# Mutating a minibinder against an archaeal DUF5615 protein

The surface this binder covers mixes helix, strand and loop, with aromatic and aliphatic side chains lying among charged ones. It belongs to a DUF5615 domain-containing protein from Archaea, and the binder is a 65-residue minibinder.

Target: MGKDEFFSEVVLDEDVPIQIGYKLEGRDIEILSHESSASDKEVLSFAVESEAPLLTKDEDFRERNEEFEHFGILIDNQMHLRDWNLVADTIEKILENIPKEDLRDNVWRVSDYYGVF

Starting binder: QRERYRLAFRLLENAIRARIALDNGEDPADVRVFDPEDPGADPESRIENPIRIAASILERIEREA

Predicted starting complex, target first:
């Protein structure tokens, strides 16, 4: 596998604070945009079409229909209560340490990795 | 590469915690115990998922060493 086996981009659900997006961009992670007011299904479909993981605060994404193959769903329902640098650092480390083939089709609880890196 | 070892260890820890939880009769739907979660997988496969990923990470470290 080549050196591009890790994602450096992510789709943010609209509930994710904009400052998290800015901090991720500061870490050379591209933020991909979708149309505002999109439903959960539409947001996930956009991430799949973009071939990128999805970052969201919404645990309901765990219950999404299995018919979607996806590139990884990162859930953090605590990000608004945390130091956003910690959140961004943790997401950066997840993306740069977990190959695309292992990240995809899995749902990851981001807060489980606080302090691991 | 230390970060990858730490990640792999965390994943194996999750698998151990999941095994203990299932043996104690806990509800498999408690997602904190099964991370990363493979949607639609049965409980035994959910335990195996973090193990498989940890093994993949460790293999890559050795290949790249």

The binder's first helix lies across target residues Lys93, Asn97, Tyr113 and Phe117. A loop follows the target strand from Asn106 to Arg109, and the second helix reaches target Pro99 and Asp102. Every structure and binding outcome here is computed, not measured.

Mutations are always in the binder. Each design is built on the running best and compared with it, beginning with the starting binder.

## 1. Positions 3, 6, 14 and 60

With aspartate in place of Glu3, glutamate in place of Arg6, arginine in place of Asn14 and aspartate in place of Arg60, predicted affinity turns out much lower. No reliable pose emerges. Arg60 had paired with target Glu5 and Glu101, which an aspartate might repel, but no mutation can be singled out.

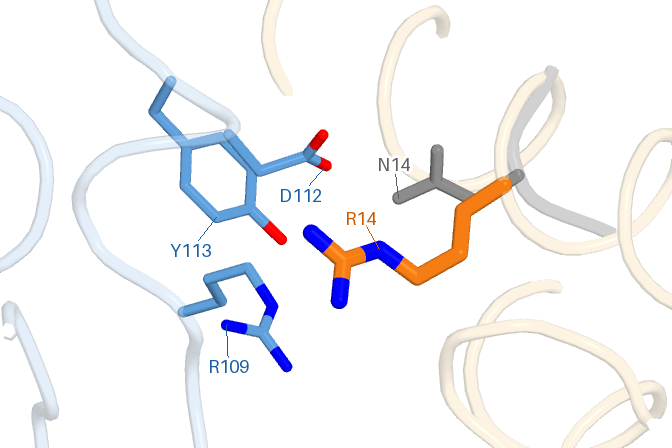
Arginine in place of Asn14, overlaid on the earlier pose near Arg109, Asp112 and Tyr113, with the old side chain gray, the new orange and target residues blue. Each close-up shows one of several predicted models, with close polar atoms joined by dashes; the description keeps to bonds found in a majority of the models.

## 2. Position 10

With tyrosine in place of Arg10, the modelled grip is looser than before. The ring still hydrogen-bonds to the backbone of target Asp112 and rests against Tyr113 and Val116. Being uncharged, it gives up the salt bridge to Asp112, a plausible cost here.

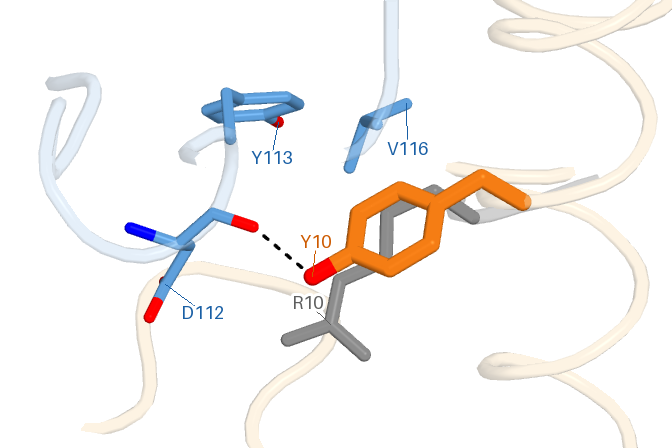
Tyrosine in place of Arg10, beside target Asp112, Tyr113 and Val116.

## 3. Position 3

As far as predicted binding goes, tyrosine in place of Glu3 is detrimental. Glutamate lay against target Lys93 and Phe117, forming a salt bridge with the lysine. Losing that pairing may matter, though the new pose is too uncertain to tell.

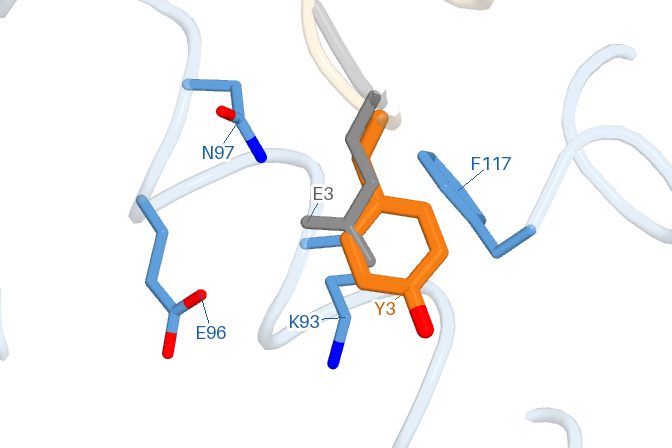
Tyrosine in place of Glu3, with target Lys93, Glu96, Asn97 and Phe117.

## 4. Positions 4, 6 and 39

With tyrosine in place of Arg4, histidine in place of Arg6 and alanine in place of Pro39, the computed hold loosens sharply. The arginines had hydrogen-bonded to target Asn97 and the Val116 backbone, while the proline touched Val107. Without a dependable pose, their contributions cannot be separated.

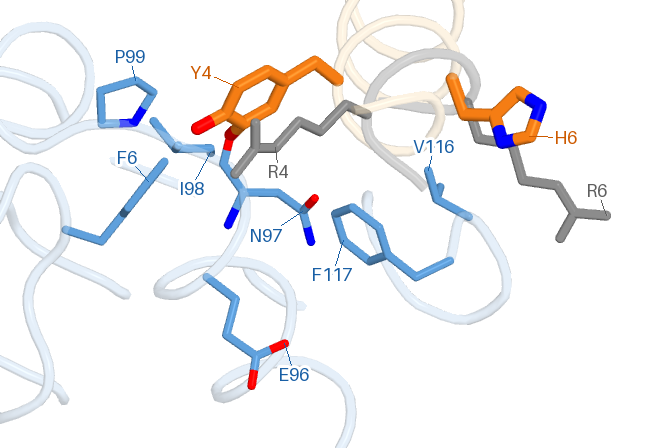
Tyrosine in place of Arg4 and histidine in place of Arg6, near target Asn97 and Val116.

## 5. Position 32

Predicted affinity with glycine in place of Arg32 turns out lower, and the pose is uncertain. The contacts do not explain this, since the mutation removes a positive charge close to target Arg109.

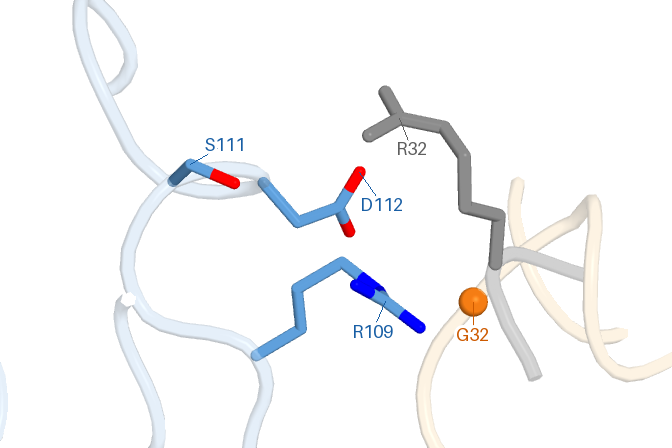
Glycine in place of Arg32, overlaid on the earlier pose near target Arg109, Ser111 and Asp112.

## 6. Position 3

With lysine in place of Glu3, the expected grip is far looser. No convincing pose forms. The mutation puts a positive charge where an acid paired with target Lys93, so repulsion is a reasonable guess.

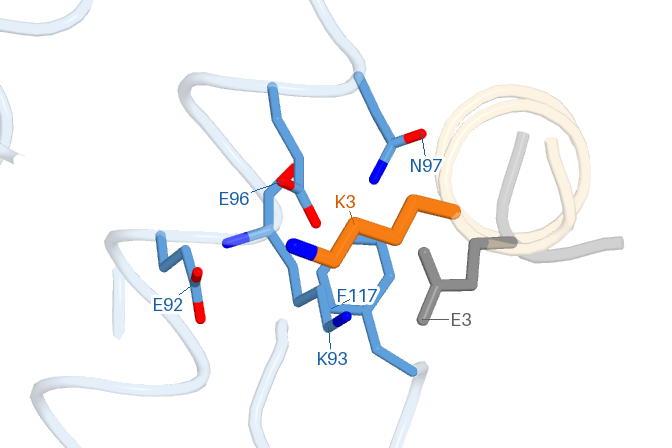
Lysine in place of Glu3, overlaid on the earlier pose near target Lys93 and Glu96.

## 7. Position 3

For modelled binding, leucine in place of Glu3 is strongly detrimental, leaving the pose unresolved. Leucine could in principle suit target Phe117, but it cannot pair with Lys93. Hydrophobicity alone seems insufficient here.

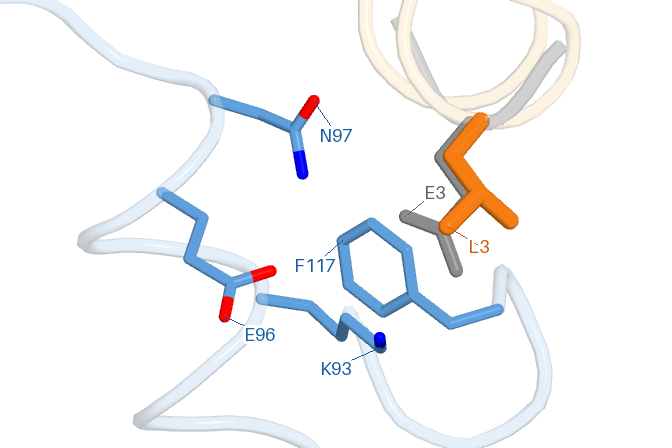
Leucine in place of Glu3, near target Lys93 and Phe117.

## 8. Positions 10, 49, 53 and 57

With histidine in place of Arg10, tyrosine in place of Asn49, glutamine in place of Ile53 and proline in place of Ile57, the predicted hold loosens greatly. No pose can be trusted. Asn49 had hydrogen-bonded to target Asn106, and Ile53 had leaned on Asp102 and Trp108. Proline may also disrupt the second helix.

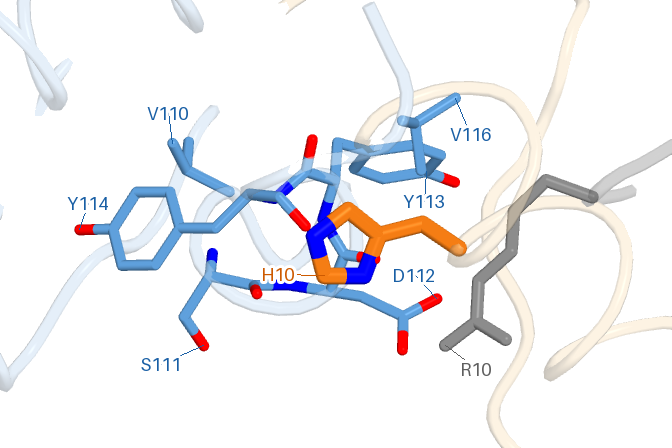
Histidine in place of Arg10, overlaid on the earlier pose near target Asp112, Tyr113 and Val116.

## 9. Positions 3, 10 and 39

With tyrosine in place of Glu3, tyrosine in place of Arg10 and arginine in place of Pro39, computed affinity turns out higher. Proline touched only target Val107. The long arginine reaches Glu69 and Asp105 and hydrogen-bonds to the backbones of Asn65 and Phe68, while binder Glu37 and Asp38 gain backbone bonds to Asn65.

Each tyrosine was unfavorable alone, which points toward Arg39, although it is never tested separately. All three mutations enter the running best.

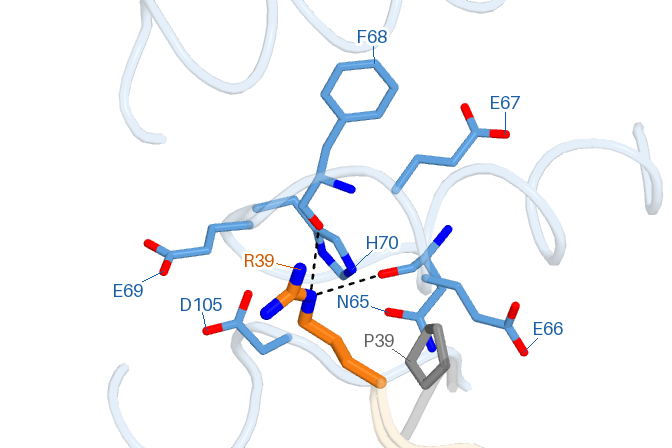
Arginine in place of Pro39, near target Asn65, Phe68, Glu69 and Asp105.

## 10. Positions 3, 37 and 39

With glutamate in place of Tyr3, serine in place of Glu37 and proline in place of Arg39, the modelled grip is looser. The salt bridge to target Lys93 returns, but the short serine only grazes Arg62, losing glutamate's salt bridge there and its backbone bonds to Asn65 and Val107. Proline lacks arginine's hydrogen bonds. These loop losses probably outweigh the gain.

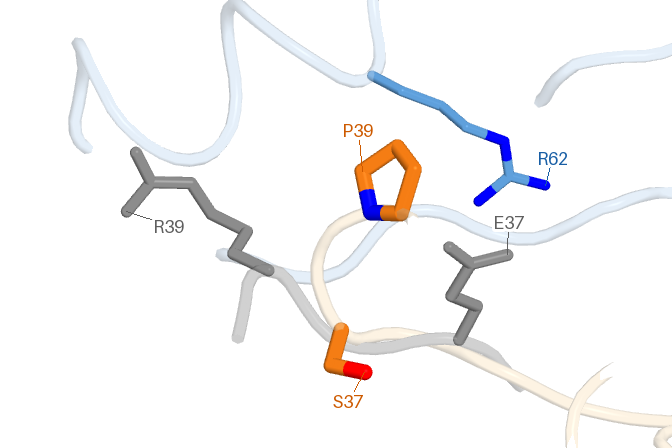
Proline in place of Arg39 and serine in place of Glu37 near target Arg62, with the old binder overlaid on the new pose.

## 11. Position 7

Alanine in place of Leu7 is highly detrimental to predicted binding, and no reliable pose remains. Leucine nestled among target Asn97, Ile98, Tyr113 and Phe117. A methyl group probably leaves this largely hydrophobic patch underfilled.

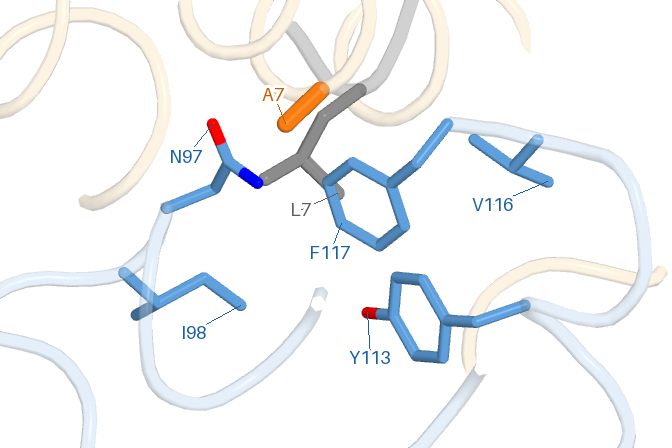
Alanine in place of Leu7, among target Asn97, Ile98, Tyr113, Val116 and Phe117.

## 12. Positions 6, 11, 37 and 39

With tryptophan in place of Arg6, aspartate in place of Leu11, tyrosine in place of Glu37 and isoleucine in place of Arg39, the expected hold loosens drastically. The pose is uncertain. The set removes the salt bridge to target Arg62 and arginine's bonds to the Asn65, Phe68, Gly115 and Val116 backbones; any of these could matter.

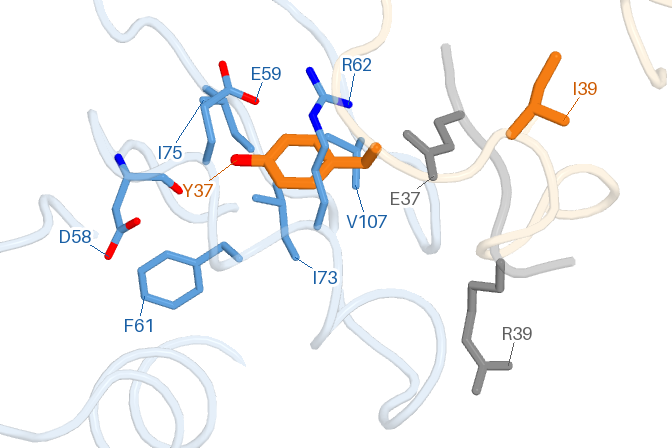
Isoleucine in place of Arg39 and tyrosine in place of Glu37, overlaid on the earlier pose near target Phe61, Arg62 and Val107.

## 13. Positions 6, 36 and 41

With lysine in place of Arg6, glycine in place of Pro36 and glycine in place of Ala41, predicted affinity turns out much lower. No dependable pose appears. Pro36 had rested on target Asn106 and Trp108, whereas Ala41 had no lasting contact. The glycines may make the loop too flexible, and lysine may not reproduce arginine's hydrogen bonds.

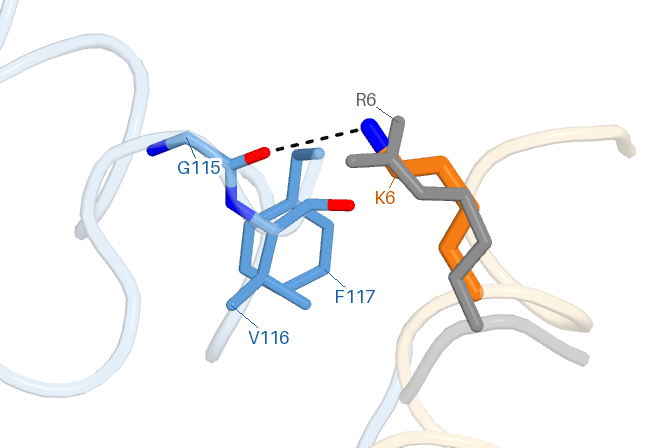
Lysine in place of Arg6, near target Gly115, Val116 and Phe117.

## 14. Positions 3, 29, 32 and 60

With aspartate in place of Tyr3, glutamate in place of Ala29, glycine in place of Arg32 and isoleucine in place of Arg60, the computed grip is tighter. Asp3 restores the salt bridge to target Lys93 while still touching Phe117. Glu29 pairs with target Arg62, Gly32 removes a like charge beside Arg109, and Ile60 adds contact with Phe6 while keeping Pro99.

All four are carried forward, and the credit stays with the group. Gly32 was unfavorable alone, so context seems to matter.

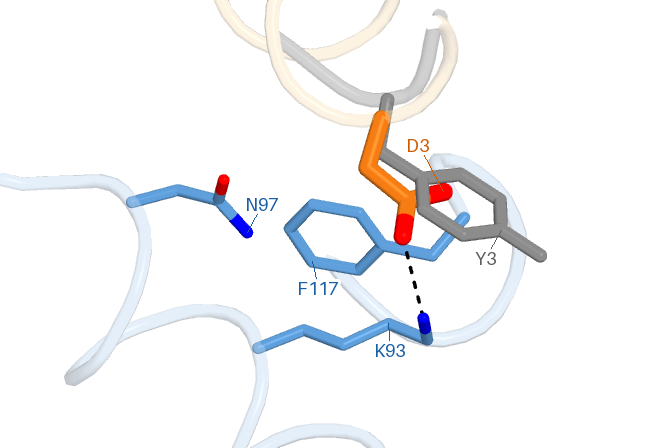
Aspartate in place of Tyr3, beside target Lys93, Asn97 and Phe117.

## 15. Position 37

For predicted binding, glutamine in place of Glu37 is beneficial, and it joins the running best. The salt bridge to target Arg62 becomes a hydrogen bond with close packing, and the backbone bonds to Asn65 and Val107 persist. Binder Tyr10 and Phe34 gain contact with target Asp112, though Glu29 loses Arg62. A neutral amide of the same length may sit better in this acid-rich binder loop.

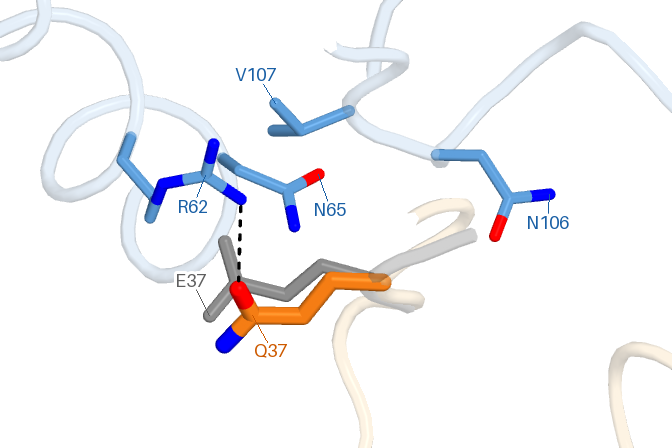
Glutamine in place of Glu37, with target Arg62, Asn65, Asn106 and Val107.

## 16. Position 38

With alanine in place of Asp38, the modelled hold loosens. The backbone bond to target Asn106 survives, but the one to Asn65 goes, and binder Asp35 loses its salt bridge to Arg62. Since Asp38 bonded through its backbone, its side chain may help by shaping the loop.

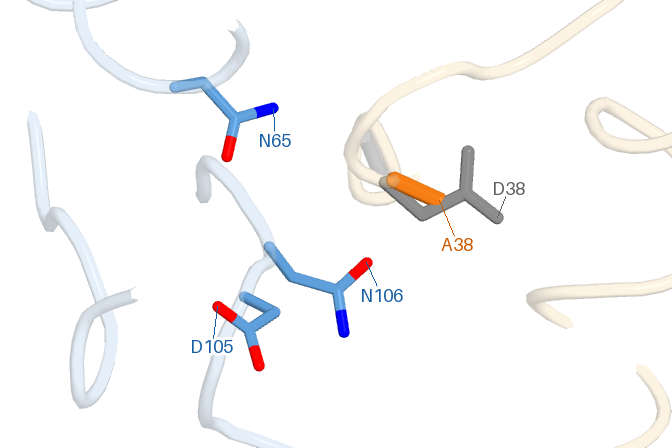
Alanine in place of Asp38, near target Asn65, Asp105 and Asn106.

## 17. Position 56

Expected affinity with arginine in place of Ser56 turns out lower. Serine's hydrogen bond to target Asp102 gives way to salt bridges with Glu101 and Asp102, while binder Arg39 stops packing against Phe68. The contacts do not clearly explain the drop.

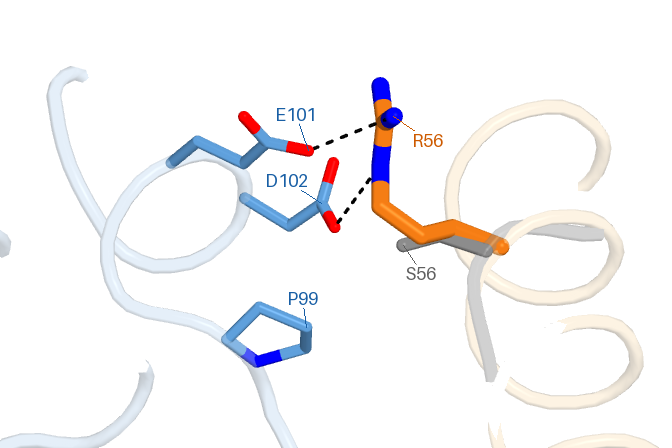
Arginine in place of Ser56, near target Pro99, Glu101 and Asp102.

## 18. Position 3

With tyrosine in place of Asp3, the predicted grip is far looser, and no convincing pose forms. Losing the salt bridge to target Lys93 is a likely cause. Tyrosine was accommodated here in design 9, however, so the need for an acid appears to depend on the rest of the binder.

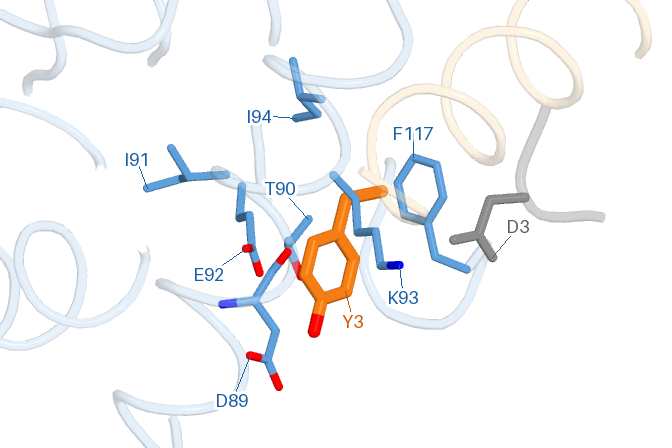
Tyrosine in place of Asp3, overlaid on the earlier pose near target Lys93 and Phe117.

## What this target wants

The overall best is design 15, with a confidently modelled interface and predicted binding far stronger than at the start. It carries Asp3, Tyr10, Glu29, Gly32, Gln37, Arg39 and Ile60.

Final binder: QRDRYRLAFYLLENAIRARIALDNGEDPEDVGVFDPQDRGADPESRIENPIRIAASILEIIEREA

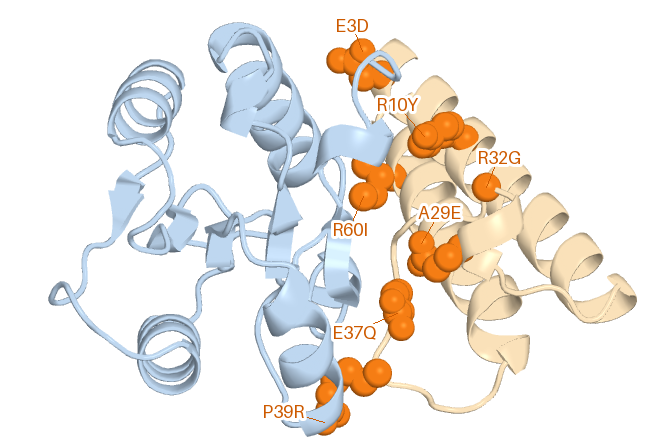
The final complex, with the target pale blue, the binder pale orange and side chains that differ from the start as orange spheres.

On the binder's first helix, the predictions favor leucine at 7 against target Ile98, Tyr113 and Phe117, and generally an acid at 3 beside Lys93. Tyr10 fits against target Tyr113 and Val116, but entered only alongside other mutations.

In the loop, they favor glutamine at 37 facing target Arg62, aspartate at 38, and probably arginine at 39 reaching the backbone around Asn65 and Phe68. On the second helix, they prefer serine to arginine at 56 beside target Asp102, and accommodate isoleucine at 60 against Phe6 and Pro99.

They argue against alanine at 7 or 38, lysine or leucine at 3, and, less directly, replacing Arg6 or adding proline to the second helix. Extra salt bridges do not by themselves improve predicted binding.